Target, rice (Oryza sativa subsp. japonica) chitinase 11: QQAGVGSIITRAMFESMLSHRGDQGCQGAFYTYDAFIKAAGDFPRFGTTGNDETRRRELAAFFGQTSHETTGGWATAPDGPFAWGYCRVNEITPSDPPYYGRGPIQLTHKYNYQLAGDALGLDLVNNPDLVSSDPVVAFRTAIWFWMTAQSPKPSCHDVITNQWTPSGDDRSSGRLPGYGMATNIINGGEECGKGYSTDNAKDRVGYYKRYCDMFRVGYGDNIACRDQKPYGGG

Starting binder, an 85-residue minibinder: MKEKEKRKERQKKLKHALEKLKQNYAPFDEELQKFIDENLESVSKMSDEELKELLKELKPLVERVAEKNKLPPPFKSDRDFLKFF

Here is the predicted structure of the unmutated complex.
């Protein structure tokens, strides 16, 4: 199982993808390849579903979204604005302490800490700092989120691996398979359906394209969500 | 009662931000280090007006430190700043 994810994202590839995460001003040395591979082992279908193209695109999409969530990039950053994924571990401007954003998906809010904890067999409600002190736990919460459907939203995994069939409402709302739908699942209320791409939505796409290029896989259709209605809107 | 609880939440948020900014940026600038250290002691007792004034001084100071030292920006957007209110 690990051989599948590890054959696409080798240690060398991981270090190339996240090469600035340990630079001055970043805390991303916390995130290690061994922790990623160990966490991925708990989710046998992650990065191992479908043909090689689908597997590569899923991993590019996962790292695209999580790199945006943890970005240290800026317009003139060394190697470009989309080379600074995994710079952050803890949210600086906390949204909901003590359940502020932590780890690759920036797990936020008590209910998410409860749900992730239940799924992972951990007491994250009483020990939220585990998500920012144990890199295996950090990756496990991010992959858990990616793999988990929360009705009416499909999982990001099902969207990216072509396991999701849009409903009539999804189709009429412009919600179709592709990276843009993953953006909608993660933060659509702020970033989707506006008729234009926000700076944050562009950042998610920029990271995704970089990783697709590194994995030598196409971007697929529907990579933006500017014309997709967010969930709850329709 | 609800206003007092919201103020305590804002105080906790700003204290957290000061602690993270101290870890991430204060090593690069003595003025920022002093500013953060002076405010960390008192933030749990600040009024909303004092919290707003602190943020008005803090944001440009940290951004200038990051820019001068070619470090990752402390805030993704002005929306991050607005989370305190």
């Amino acid at each position: 199982q690990q051989a599948g994810v590890g054959s696409i994202i080798t240690r060398a590839m991981f270090e190339s993808m996240l090469s600035h995460r340990g630079d001055q001003g970043c805390q991303g040395a916390f995130y290690t390849y061994d922790a990623f591979i160990k966490a991925a082992g708990d989710f046998p279908r992650f990065g191992t579903t479908g043909n090689d193209e689908t597997r590569r695109r899923e991993l590019a999409a996962f790292f695209g979204q999580t790199s945006h969530e943890t970005t240290g990039g800026w317009a003139t950053a060394p190697d470009g604005p989309f080379a600074w994924g995994y710079c952050r571990v803890n949210e600086i401007t906390p949204s909901d302490p003590p359940y502020y954003g932590r780890g690759p998906i920036q797990l936020t809010h008590k209910y998410n800490y409860q749900l992730a904890g239940d799924a992972l067999g951990l007491d994250l409600v009483n020990n939220p700092d585990l998500v920012s002190s144990d890199p295996v736990v950090a990756f496990r919460t991010a992959i858990w989120f990616w793999m988990t459907a929360q009705s009416p939203k499909p999982s990001c995994h099902d969207v990216i691996t072509n396991q999701w069939t849009p409903s009539g409402d999804d189709r009429s709302s412009g919600r179709l398979p592709g990276y843009g739908m993953a953006t909608n699942i993660i933060n659509g209320g702020e970033e989707c359906g506006k008729g234009y791409s926000t700076d944050n939505a562009k950042d998610r796409v920029g990271y995704y394209k970089r990783y697709c290029d590194m994995f030598r896989v196409g971007y697929g259709d529907n990579i933006a969500c500017r014309d997709q209605k967010p969930y709850g809107g329709g | 009662m609800k206003e007092k609880e919201k103020r305590k939440e804002r105080q906790k948020k700003l204290k957290h931000a000061l602690e993270k900014l101290k870890q991430n940026y204060a090593p690069f600038d003595e003025e920022l280090q002093k500013f953060i250290d002076e405010n960390l002691e008192s933030v749990s007792k600040m009024s909303d007006e004092e919290l707003k004034e602190l943020l008005k001084e803090l944001k440009p100071l940290v951004e200038r430190v990051a820019e001068k030292n070619k470090l990752p920006p402390p805030f993704k957007s002005d929306r991050d700043f607005l989370k305190f209110f």

The site consists mostly of target loops, around Q24 to Q27, T71 to W74 and W84 to Y100. The binder meets it with helix 1, a proline-rich loop running through positions 71 to 76, and helix 4. All structures and changes in binding described here are computed, not measured. Each mutant is built on the best design so far, called the parent.

## K20V+Y25R

In binder helix 1, K20 rests against target N90 and I92, and Y25 hydrogen-bonds to target R88. Introduced into the parent, K20V+Y25R produces a large loss in predicted binding.

V20 keeps only target I92, and R25 bonds to the backbone of target G25 instead of R88. Binder L21 also loses target I92. Placing a positive charge near the target's arginine may be costly, but the two replacements cannot be judged separately.

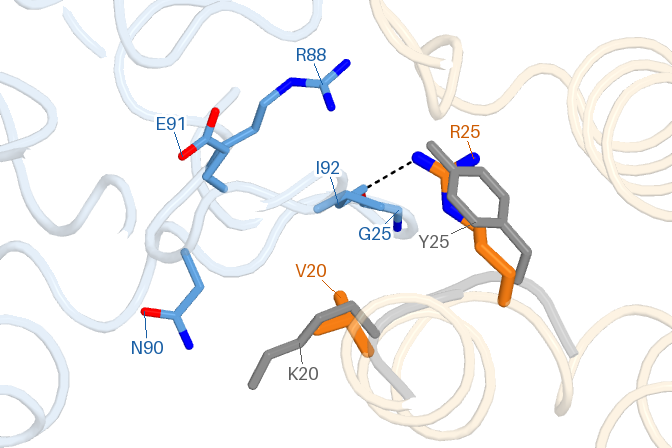
K20V+Y25R near target G25, R88, N90 and I92, with old side chains gray, new ones orange and target residues blue. Here and below, any dashes link polar atoms that lie close in one sampled model; some don't hold up in repeat predictions, and the text doesn't count them.

## K20Q+D80E

Binder K20 again starts against target N90 and I92, while D80 in helix 4 only grazes target T93. Relative to the parent, K20Q+D80E seems to slightly favor complex formation in the model, and this mutant becomes the parent.

Q20 retains both of lysine's contacts, and E80 now lies against target T93. Glutamine probably preserves enough reach without the charge, and glutamate adds a methylene; either could account for the gain.

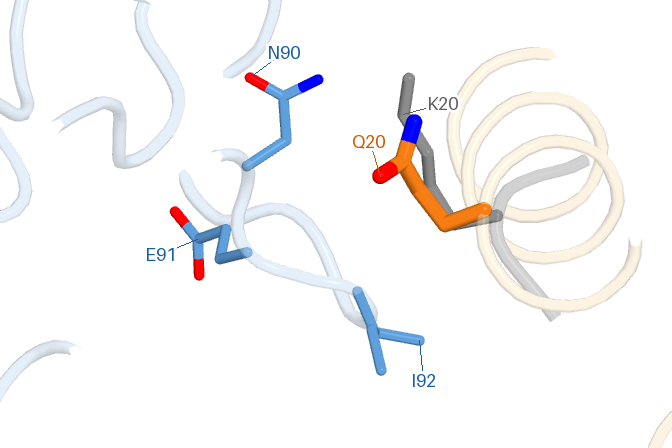
K20Q beside target N90, E91 and I92.

## P73W+K76Q

In the binder loop, P73 sits against target W74 and makes a backbone hydrogen bond to target R88. K76 brushes target T71. Think of P73W+K76Q as a major downgrade to predicted binding.

The mutant cannot be placed reliably, so its contacts are unknown. Proline restricts the backbone, and exchanging it for a bulky tryptophan may disturb the loop's shape, though K76Q could contribute.

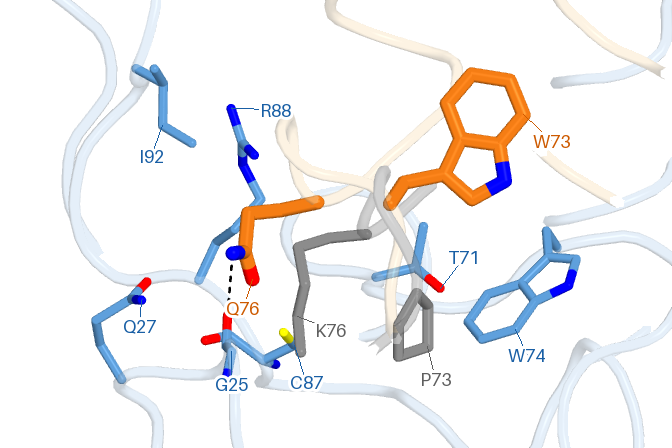
P73W+K76Q near target T71, W74 and R88, with the old binder laid onto the new pose.

## P73H+F75L

Binder P73 contacts target W74 and R88, and nearby F75 lightly touches target I92 and T93. Introduced into the parent, P73H+F75L produces a steep loss in computed binding.

No dependable bound arrangement emerges. Two different aromatic replacements of P73 have now accompanied this result, suggesting that the compact proline ring matters, although neither is tested alone.

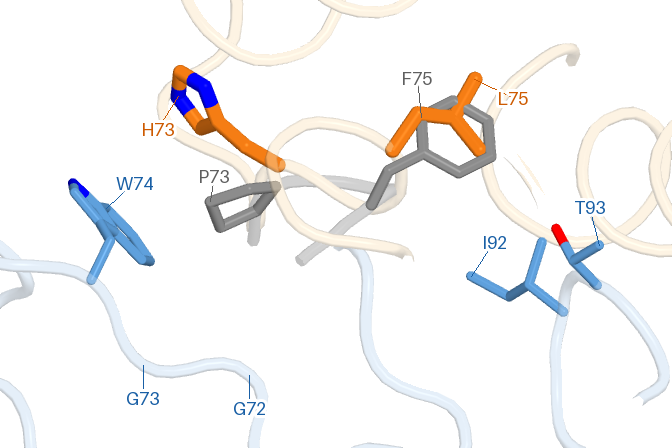
P73H+F75L with target G72, G73, W74, I92 and T93.

## H16W+P74I

H16 in binder helix 1 hydrogen-bonds to the backbone of target E91 and leans on target P94 and Y100. Binder P74 skims target R88 and I92. Relative to the parent, H16W+P74I seems to strongly disfavor the modelled complex.

The binder's placement is too uncertain to read contacts from. Loss of the histidine's hydrogen bond, a more flexible loop, or both could be responsible.

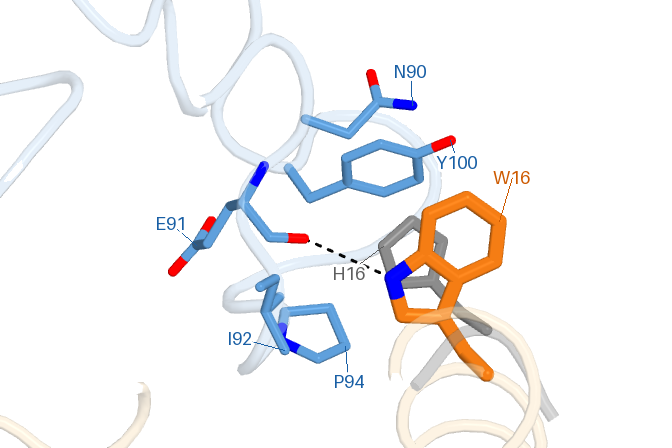
H16W among target E91, P94 and Y100.

## H16W+Q20V

This pair replaces binder H16, which contacts target E91, P94 and Y100, and binder Q20, which lies along target N90 and I92. Think of H16W+Q20V as a downgrade to expected binding.

W16 spreads over target P94, P97, P98 and Y100 but lacks the bond to E91, and V20 reaches only target I92. Binder L21 and E80 lose their contacts, while N24 and K76 gain some. Broader coverage apparently does not repay the losses. Because W16 can be placed here, P74I may have contributed to the previous mutant's larger drop.

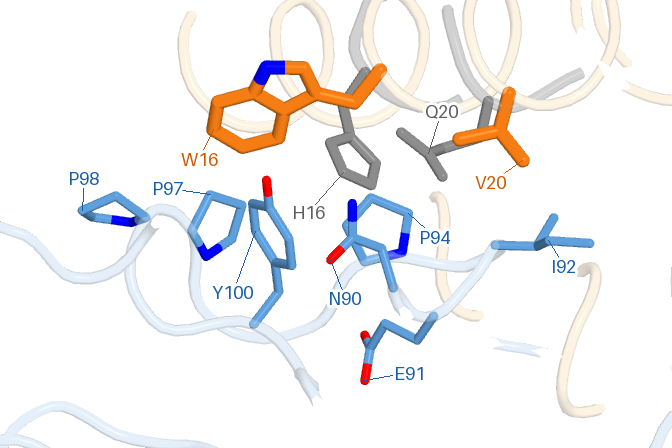
H16W+Q20V with target N90, E91, I92, P94, P97, P98 and Y100.

## N24L+K70N

N24 in binder helix 1 touches and hydrogen-bonds to target Q27, and loop residue K70 has only glancing contact with target W74. Introduced into the parent, N24L+K70N produces a gain in predicted binding, and both replacements are carried forward.

L24 gives up the hydrogen bond but fits against both Q27 and I92 of the target. N70 stays at the fringe of target W74 and P78. Added nonpolar contact with the isoleucine is the likelier explanation, since an exposed hydrogen bond competes with water, but N70's share is not isolated.

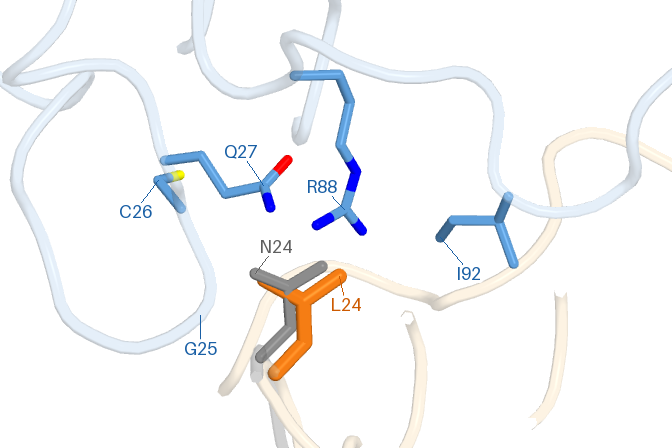
N24L near target Q27, R88 and I92.

## Q23E+F28S

On binder helix 1, Q23 just reaches target Q27, and F28 rests on target Q24. Relative to the parent, Q23E+F28S seems to leave predicted complex formation about the same, so the parent stays.

E23 remains marginal, and the small S28 hardly reaches target Q24. Binder A17, Q20 and L24 pick up contacts while F75 loses one, which may balance the missing ring.

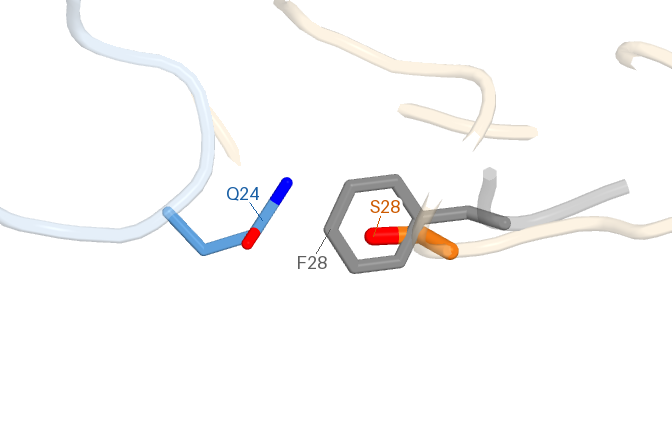
F28S beside target Q24.

## L71T+K76T

In the binder loop, L71 lies against target Q24 and K76 against target T71. Think of L71T+K76T as roughly neutral for predicted binding; it is not kept.

The binder's new T71 still meets target Q24, whereas T76 has no lasting partner. Binder Q20 gains a hydrogen bond to target N90, and F75 leaves target T93. The lysine's contact appears dispensable or easily offset.

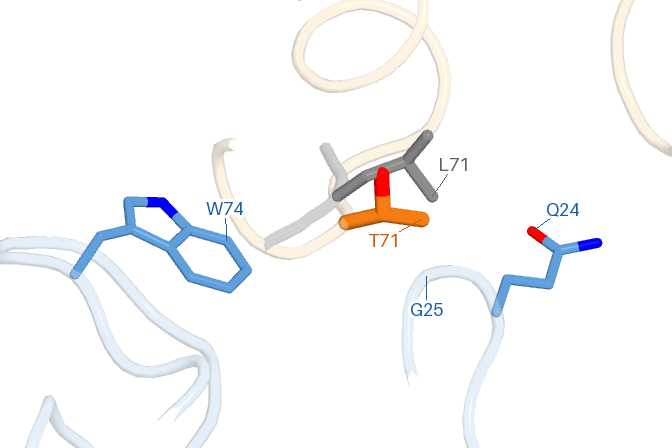
L71T near target Q24, G25 and W74.

## K13T+L71Y

K13 in binder helix 1 stretches across target P94 and P97, and binder L71 touches target Q24. Introduced into the parent, K13T+L71Y produces a loss in modelled binding.

T13 reaches only target P94, with binder E9 taking up P97. Y71 keeps target Q24, and binder Q20 loses target I92. Short, branched threonine may cover the prolines less well and suit a helix poorly, though tyrosine's bulk could also matter.

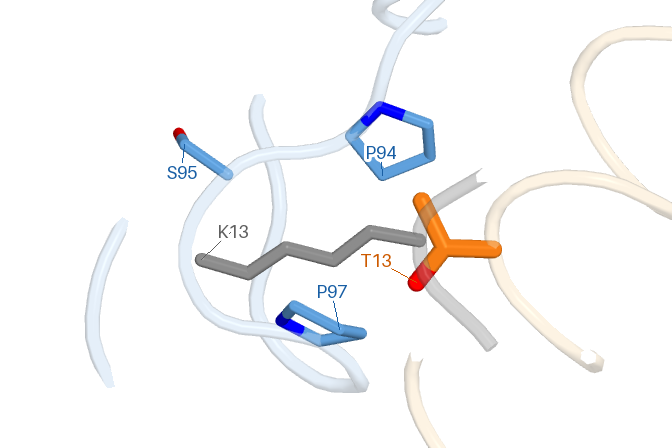
K13T beside target P94, S95 and P97.

## E80S+F84K

Both positions lie in binder helix 4, where E80 now only grazes target T93 and F84 sits against it. Relative to the parent, E80S+F84K seems to leave computed complex formation essentially unaffected, and the parent is retained.

S80 hydrogen-bonds with target H68, N187, E191, N200 and R204. K84 touches target G189 and forms a salt bridge with E190. However, binder E9 and D78 approach target D96 and D199, respectively. Repulsion between these acids, plus the cost of stripping water from polar groups, may cancel the new bonds.

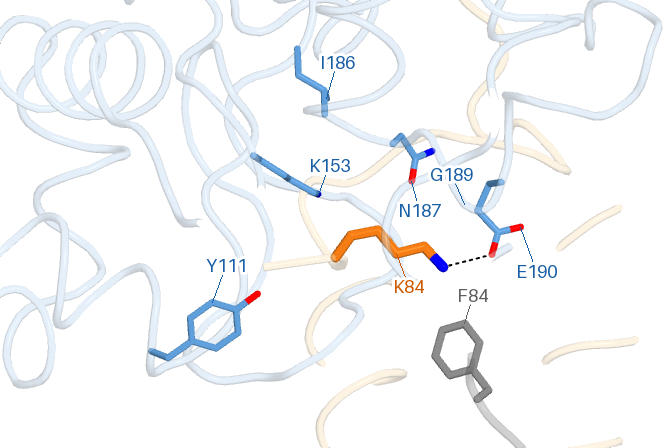
F84K near target N187, G189 and E190, with the old binder laid onto the new pose.

## K13W+F75L

Binder K13 covers target P94 and P97, and binder F75 rests on target T93. Think of K13W+F75L as about neutral for expected binding, leaving the parent in place.

W13 keeps both prolines and adds target P98 and Y100, while L75 only skims target I92 and T93. The binder shifts: helix 1 gains contacts, but L71 loses target Q24 and P72 loses target G25 and G72. Gains along the helix are plausibly paid for in the loop.

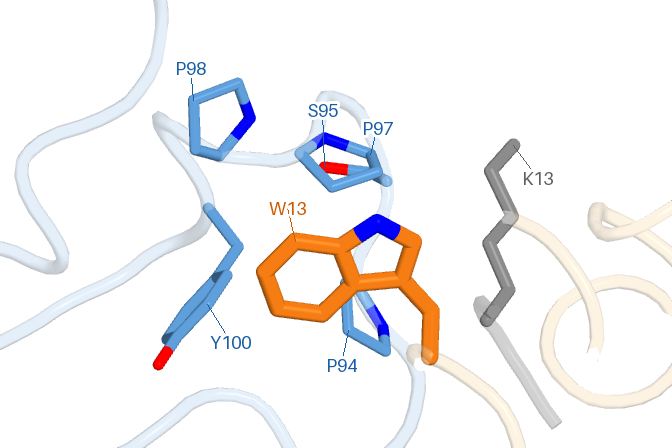
K13W with target P94, P97, P98 and Y100.

## H16L+P72L

Binder H16 bonds to the target E91 backbone and touches P94 and Y100. Binder P72 nestles among target G25, G72, W74, W84 and C87. Introduced into the parent, H16L+P72L produces a large loss in predicted binding.

There is no trustworthy bound structure to inspect. A leucine side chain cannot supply histidine's hydrogen bond, and it may fit poorly in the proline's niche, so either replacement could be at fault.

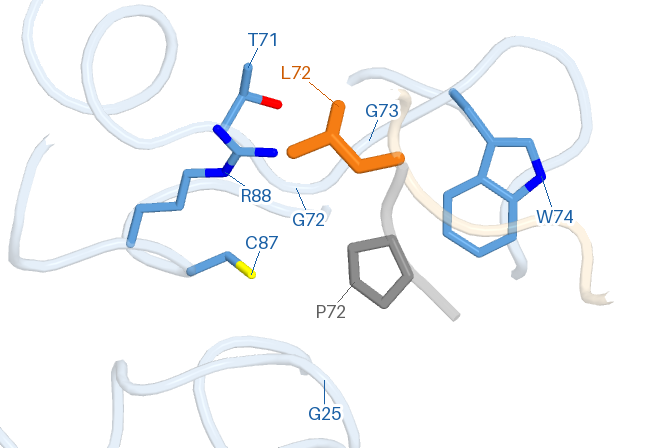
P72L among target G25, G72, W74 and C87.

## R79K+F85L

Neither R79 in binder helix 4 nor the terminal F85 has a persistent target contact in the parent. Relative to the parent, R79K+F85L seems to slightly favor complex formation in the model, and the pair is kept.

K79 and L85 also lack steady partners, so the contacts do not explain this small gain.

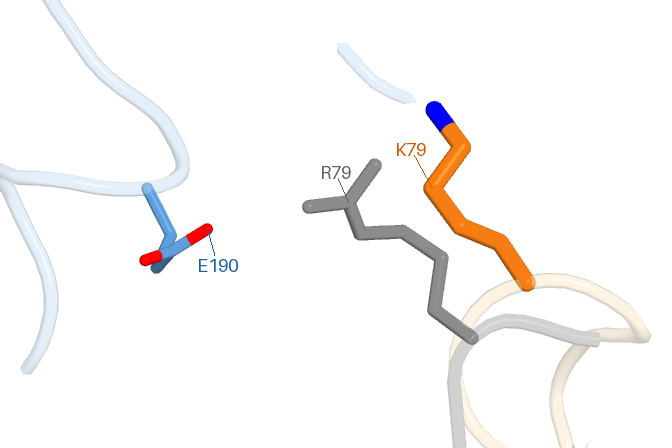
R79K with target E190.

## The resulting design and what the target wants

The best design overall carries K20Q+N24L+K70N+R79K+D80E+F85L: MKEKEKRKERQKKLKHALEQLKQLYAPFDEELQKFIDENLESVSKMSDEELKELLKELKPLVERVAEKNNLPPPFKSDKEFLKFL

It is predicted to bind far better than the starting binder, and its interface is modelled with confidence.

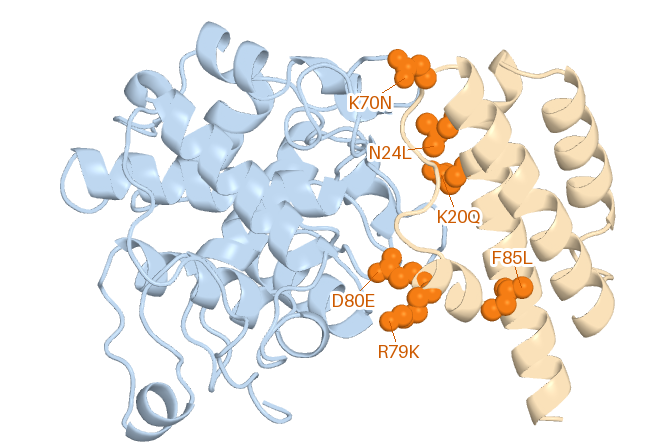
The final complex, with the target pale blue, the binder pale orange and side chains that differ from the start as orange spheres.

The predictions favor a binder that holds the target's loops with helix 1 and a proline-rich loop. On the helix, they favor a long side chain at 13 over target P94 and P97, histidine at 16 for the target E91 backbone, and tyrosine at 25 for target R88. Glutamine at 20 and leucines at 21 and 24 gather around target I92. In the binder loop, P72 and P73 fit against target W74, with P74 possibly supporting their shape.

Binder positions 28, 71, 75, 76, 80 and 84 each tolerate at least one replacement, and extra polar contacts from helix 4 bring no net predicted gain. Since all replacements come in pairs, individual preferences remain inferences. With that limit, the predictions argue against replacing the loop prolines, giving up the hydrogen bonds of binder H16 and Y25, or putting short, branched side chains at 13 and 20.